Student: The target is the archaeal regulatory protein ArsR: MENASLDKIVRILTDNYAIKILAATNKEEKSAIQLSQELEVPIAACYRRLHMLEKAGLIDAYEKITPKGKKMRYYMSKIKRAHIKIEDNTLIVELLFSNGNKKKYNGKIVAG

The starting binder is a nanobody, numbered sequentially along its chain: EVQLVESGGGLVQAGGSLRLSCVASGITLKDQALAWYRQPPGNERDWVATIYKDDTDYADSVKGRFTVSRDNAKNTLYLQMNSLEPEDTATYYCWDYFAGIWGQGTLVTVSS

Folding the sequences together gives this model.
Amino acid sequence: MENASLDKIVRILTDNYAIKILAATNKEEKSAIQLSQELEVPIAACYRRLHMLEKAGLIDAYEKITPKGKKMRYYMSKIKRAHIKIEDNTLIVELLFSNGNKKKYNGKIVAG
Amino acid sequence: EVQLVESGGGLVQAGGSLRLSCVASGITLKDQALAWYRQPPGNERDWVATIYKDDTDYADSVKGRFTVSRDNAKNTLYLQMNSLEPEDTATYYCWDYFAGIWGQGTLVTVSS
Repeated sequence: MENASLDKIVRILTDNYAIKILAATNKEEKSAIQLSQELEVPIAACYRRLHMLEKAGLIDAYEKITPKGKKMRYYMSKIKRAHIKIEDNTLIVELLFSNGNKKKYNGKIVAG
Repeated sequence: EVQLVESGGGLVQAGGSLRLSCVASGITLKDQALAWYRQPPGNERDWVATIYKDDTDYADSVKGRFTVSRDNAKNTLYLQMNSLEPEDTATYYCWDYFAGIWGQGTLVTVSS
């Protein structure tokens, strides 16, 4: 169970687009369109990553009314800091959330 | 009430083809970001394909075999599935990224 969760979180944190999205939404909320334009990430790939991040609890989504009166979905990273470490054939991932909560994932690395 | 309803699933032999439909009511699909997901028996829901306007993205396992498309006049999302394999057996769901809603699913069974 922890290894399954570890594999998922490592896959997310090593996905190039997911990391860019988390970094870009760390201090400022952004829409998928803004992210696609600013990060030069295809918009379809952005939506898939945003959904993946939301399901994993790493990003928040909410609706806001734009200055033009339209509803728009915005995203804000919940991650303040992430560390990935390998110690004595153990893979460790430590997350610090913006609300101060911490999560730690670990598992033994098996060759092959 | 906003609803997504999938159809077109069924039993098909390996190498065959199916086209899935997802009809929306209560929302207009034209400007939505949409996706197909699938849930193999006993497994988590996996991403298959995403479409936003003319931009598409596919899971590696389905590239070249599956095509996502949309007919705005019919308010319908499609998934054309060719060269089906037994590992494609799953319940297929449509997803609207903006509305945050799932359809009820349609079962696809691919026999060897």

How does it sit?

Tutor: The structures, and whether each change helps or hurts binding, come from computation without experimental confirmation. The binder's CDR2 meets target I43, A44, Y47 and R49, while CDR3 lies against target Y47, R48, H51 and M72. Framework residues add packing and a salt bridge to target K8.

Student: The first round is Y97P, in CDR3, where the tyrosine rests against target Y47, R48 and H51. Is it deleterious to binding?

Tutor: Yes, it is predicted to be deleterious, and no reliable pose emerges. Proline probably cannot cover the same surface, and it constrains the loop.

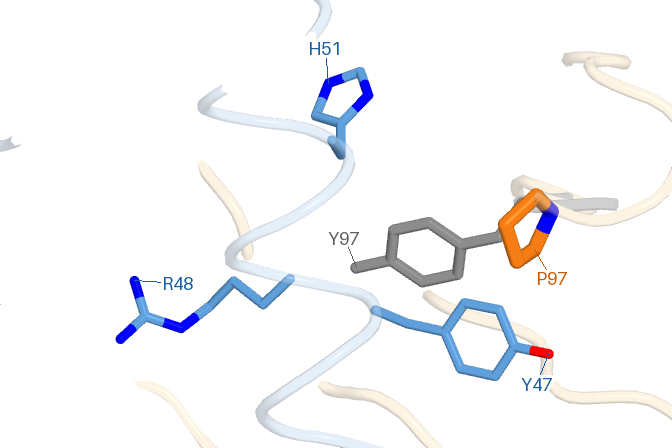
Y97P beside target Y47, R48 and H51, with the old side chain gray, the new one orange and target residues blue. Here and below, any dashes link polar atoms that lie close in one sampled model; the text follows the consensus of the predictions, so the two can differ.

Student: G100R replaces a CDR3 glycine with no lasting target contact. Does it damage binding?

Tutor: It doesn't; predicted binding improves, making this the running best. Arginine forms a salt bridge with target E54 and lies against target R73. That bridge plausibly outweighs the nearby like charge and two lost CDR2 contacts.

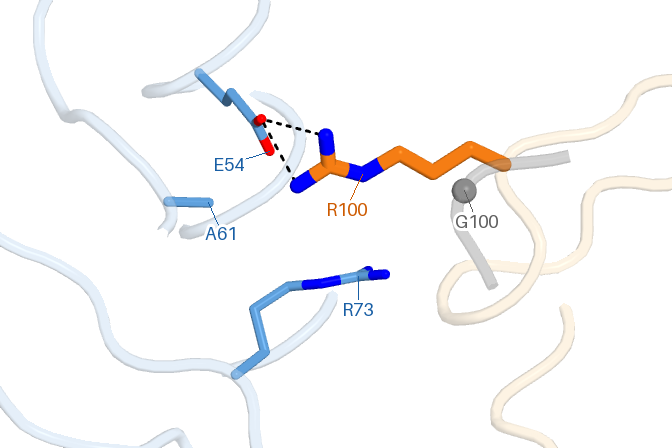
G100R with target E54, A61 and R73.

Student: Suppose we swap in D55L+Y97S+F98L. D55, in CDR2, touches target I43 and hydrogen-bonds to the backbone of target A44. Y97 keeps its three partners, F98 leans on target Y47, and both now bond through their backbones to target R73. An upgrade?

Tutor: No, a large predicted downgrade, without a dependable pose. Two rings and a hydrogen-bonding side chain go together, so the blame cannot be divided.

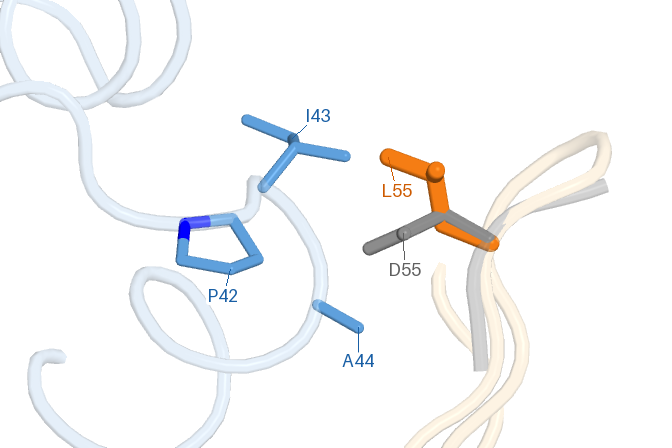
D55L overlaid on the earlier pose, near target P42, I43 and A44.

Student: Would you expect Y97L alone, replacing the ring against target Y47, R48 and H51, to destabilise the complex?

Tutor: Yes, it is predicted to be strongly destabilised, with no convincing pose. Hydrophobicity alone seems insufficient here.

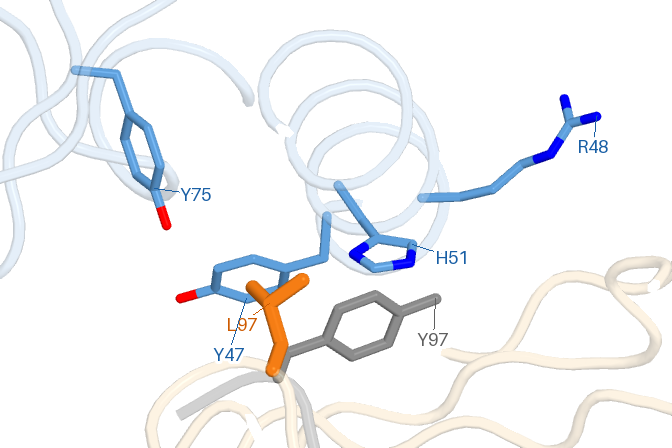
Y97L among target Y47, R48, H51 and Y75.

Student: D57E lengthens a CDR2 residue salt-bridged to target R49. Is binding increased, decreased or unchanged?

Tutor: Increased, by prediction, so it joins the running best. Glutamate keeps the bridge and also touches target A45. Its extra methylene probably offers reach and packing while preserving the charge.

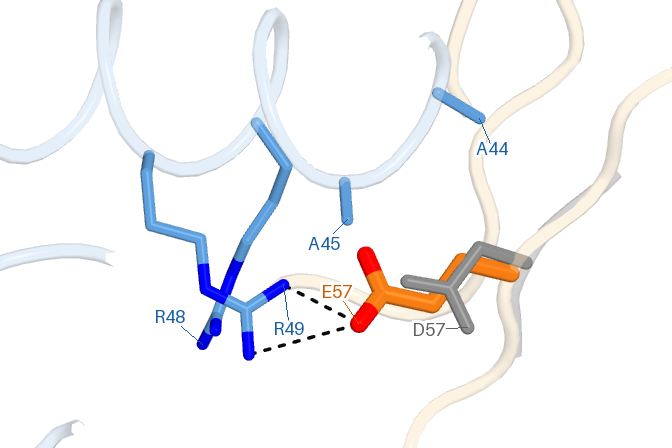
D57E with target A44, A45, R48 and R49.

Student: A99, in CDR3, has no consistent target contact. Is A99V a poorer binder than the running best?

Tutor: No, it is predicted to be about equivalent. Valine finds no steady partner either, and alanine stays.

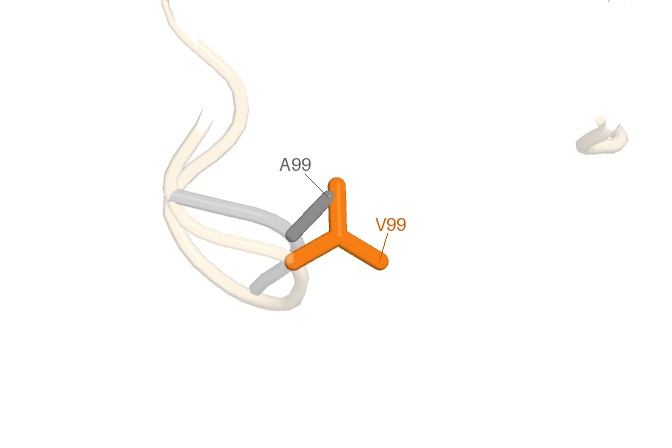
A99V, with no target residue close enough to draw.

Student: Next is Y52N+D55F+Y97G. Y52, in CDR2, sits against target I43 and Y47; D55 bonds to the backbone of target I43 and A44; Y97 covers its usual patch. Is this deleterious?

Tutor: Yes, severely so in the prediction, leaving no trustworthy pose. Losing two tyrosines and the aspartate's hydrogen bonds may undermine both loops.

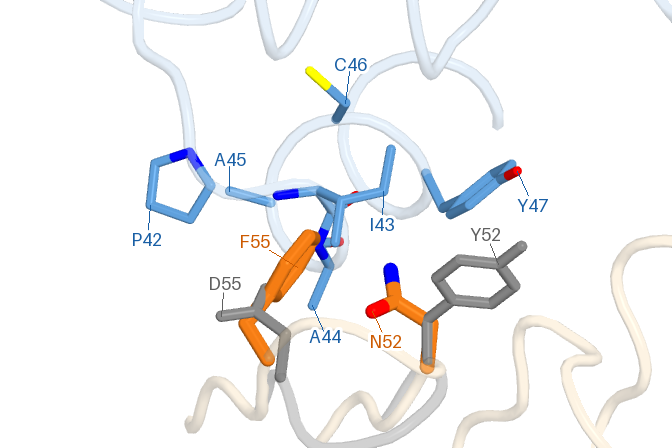
D55F and Y52N overlaid on the earlier pose, beside target P42 through Y47.

Student: D55Y+Y97F+R100G alters that same aspartate, the tyrosine on target Y47, R48 and H51, and the arginine paired with target E54. Does binding suffer?

Tutor: It does, in the model. F97 retains all three packing partners but loses the backbone bond to target R73. Y55 trades hydrogen bonds for packing on target P42, A44 and A45, while neighbouring contacts rearrange. The missing E54 bridge probably contributes, though no substitution is isolated.

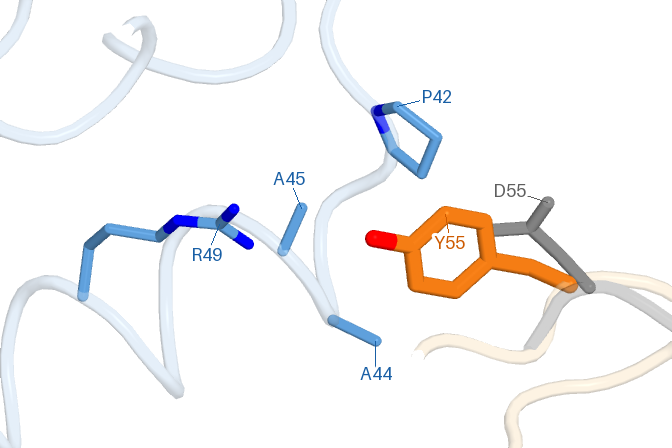
D55Y near target P42, A44, A45 and R49, with the old binder overlaid on the new pose.

Student: Suppose we try K30I+D55S+F98Q. K30, in CDR1, has no regular target contact, D55 holds the backbone of target I43 and A44, and F98 meets target Y47 and R73. An upgrade?

Tutor: Yes, a large predicted upgrade, and all three enter the running best. Q98 preserves the packing and backbone bond while adding a hydrogen bond to target Y47. S55 keeps just the bond to target A44, and I30 remains without a steady partner. Glutamine's new bond is an appealing explanation, but the credit belongs to the set.

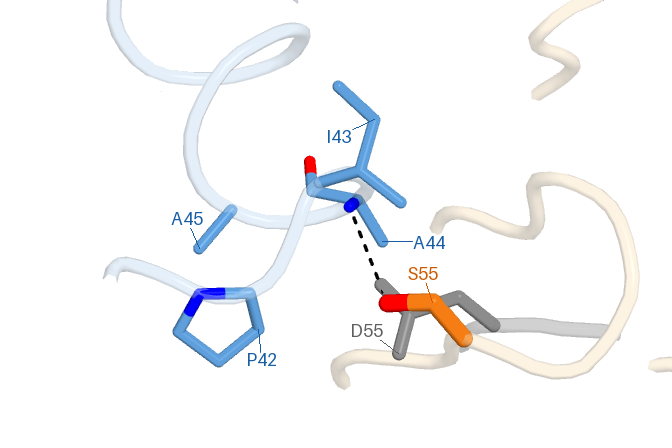
D55S beside target P42, I43, A44 and A45.

Student: Y97 still contacts target Y47, R48, H51 and R73. Would Y97L destabilise this version of the complex?

Tutor: Yes, it is likely much less stable. Leucine keeps the other contacts but misses target R48, and a new hydrogen bond from binder Y37 to target H51 does not compensate. A broad ring seems better able to span the patch.

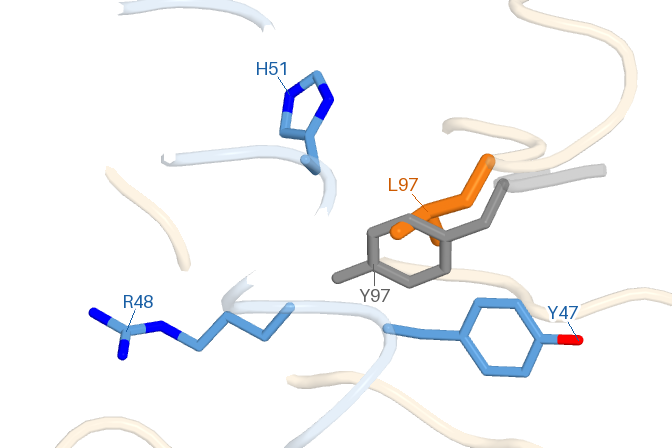
Y97L with target Y47, R48 and H51.

Student: E57 now touches target A45 and forms salt bridges with target R48 and R49. How would you classify binding with E57P?

Tutor: Sharply decreased, by prediction, with no credible pose. Proline removes the charge facing both arginines and may distort the backbone.

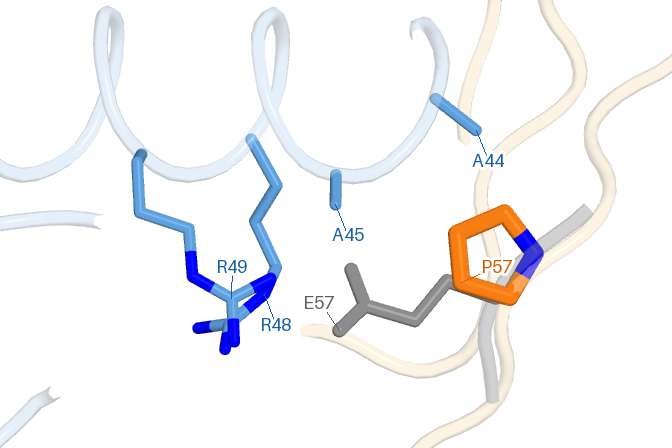
E57P overlaid on the earlier pose, near target A44, A45, R48 and R49.

Student: Consider Y52F+Q98H+R100G. Y52 touches target I43 and Y47, Q98 bonds to target Y47 and R73, and R100 pairs with target E54. Is this a poorer binder?

Tutor: Yes, it is predicted to be poorer. F52 keeps its packing and H98 still bonds to target Y47, but the E54 bridge and both backbone bonds to target R73 disappear. That suggests a looser CDR3, without singling out one substitution.

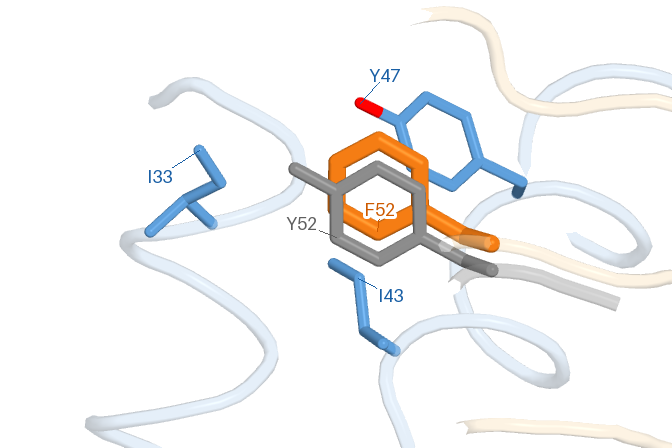
Y52F with target I33, I43 and Y47.

Student: Is E57W deleterious, replacing the glutamate beside target A45, R48 and R49?

Tutor: Yes, predicted binding falls steeply and the pose becomes uncertain. Tryptophan can stack against arginine, but like proline it lacks the negative charge this spot appears to favor.

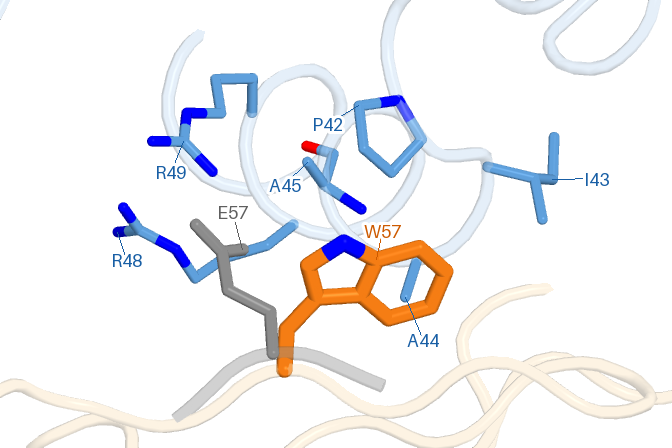
E57W overlaid on the earlier pose, near target A44, A45, R48 and R49.

Student: S55A+Y97N+Q98H changes the serine bonded to target A44, the ring on target Y47, R48 and H51, and the glutamine bonded to target Y47. Does it damage binding?

Tutor: It does; modelled binding suffers greatly, with no reliable pose. Losing Y97 could suffice, judging by its single substitutions, though alanine also lacks serine's hydroxyl.

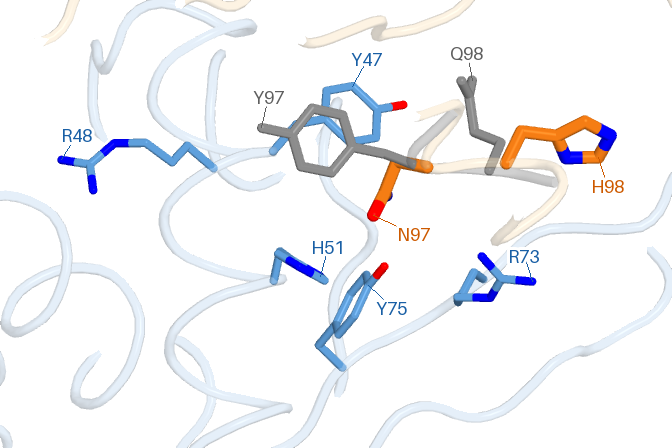
Y97N and Q98H overlaid on the earlier pose, with target Y47, R48, H51, R73 and Y75.

Student: Suppose we swap in Y52D+Y97T+Q98N. All three original residues touch target Y47, among their other partners. An upgrade?

Tutor: No, a major predicted downgrade, lacking a dependable pose. Three shorter side chains probably leave that target ring poorly covered.

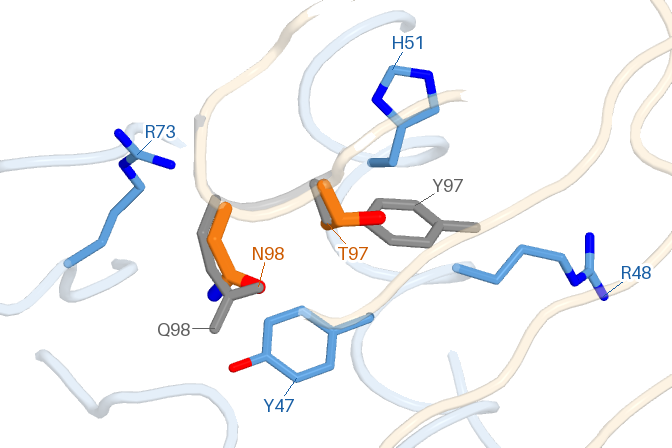
Y97T and Q98N overlaid on the earlier pose, with target Y47, R48, H51 and R73.

Student: Would Y97R, again replacing the ring against target Y47, R48 and H51, destabilise the complex?

Tutor: Yes, heavy destabilisation is predicted, and no clear pose results. As with leucine and proline, the aromatic surface goes; positive charge beside target R48 may add repulsion.

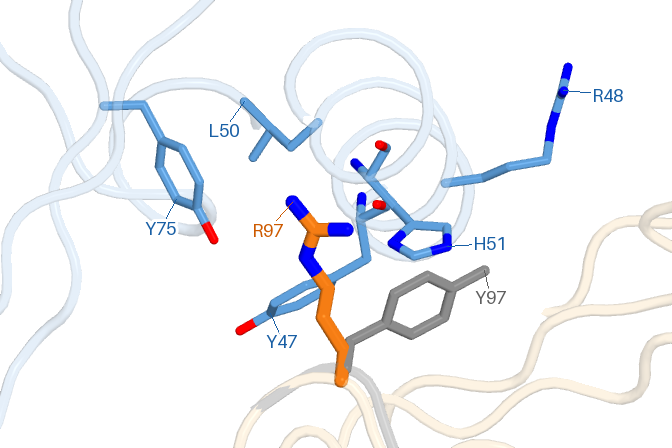
Y97R overlaid on the earlier pose, among target Y47, R48, L50, H51 and Y75.

Student: Which design comes out best overall?

Tutor: The one carrying K30I+D55S+D57E+F98Q+G100R, with a confidently modelled interface and far better predicted binding than the start: EVQLVESGGGLVQAGGSLRLSCVASGITLIDQALAWYRQPPGNERDWVATIYKDSTEYADSVKGRFTVSRDNAKNTLYLQMNSLEPEDTATYYCWDYQARIWGQGTLVTVSS

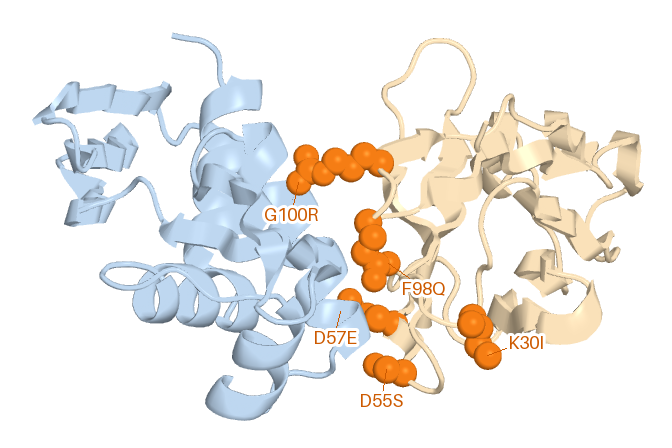
The final complex, with the target pale blue, the binder pale orange and side chains that differ from the start as orange spheres.

Student: So what does this target want from a binder?

Tutor: The predictions favor aromatic cover for the helix bearing target Y47, R48 and H51, centred on binder Y97 and flanked by Y52 and W95. Around that, they favor complementary charges: glutamate at binder 57 facing target R48 and R49, and arginine at binder 100 facing target E54. Serine at binder 55 and glutamine at 98 supply hydrogen bonds to target A44 and Y47, though their benefit appears only together with I30.

They argue against non-aromatic residues at binder 97, removing the charge at 57, and combinations that revert 100 to glycine. Phenylalanine at 52 or 97 preserves the packing, but appears only in combinations predicted to bind less well, so its own effect remains open.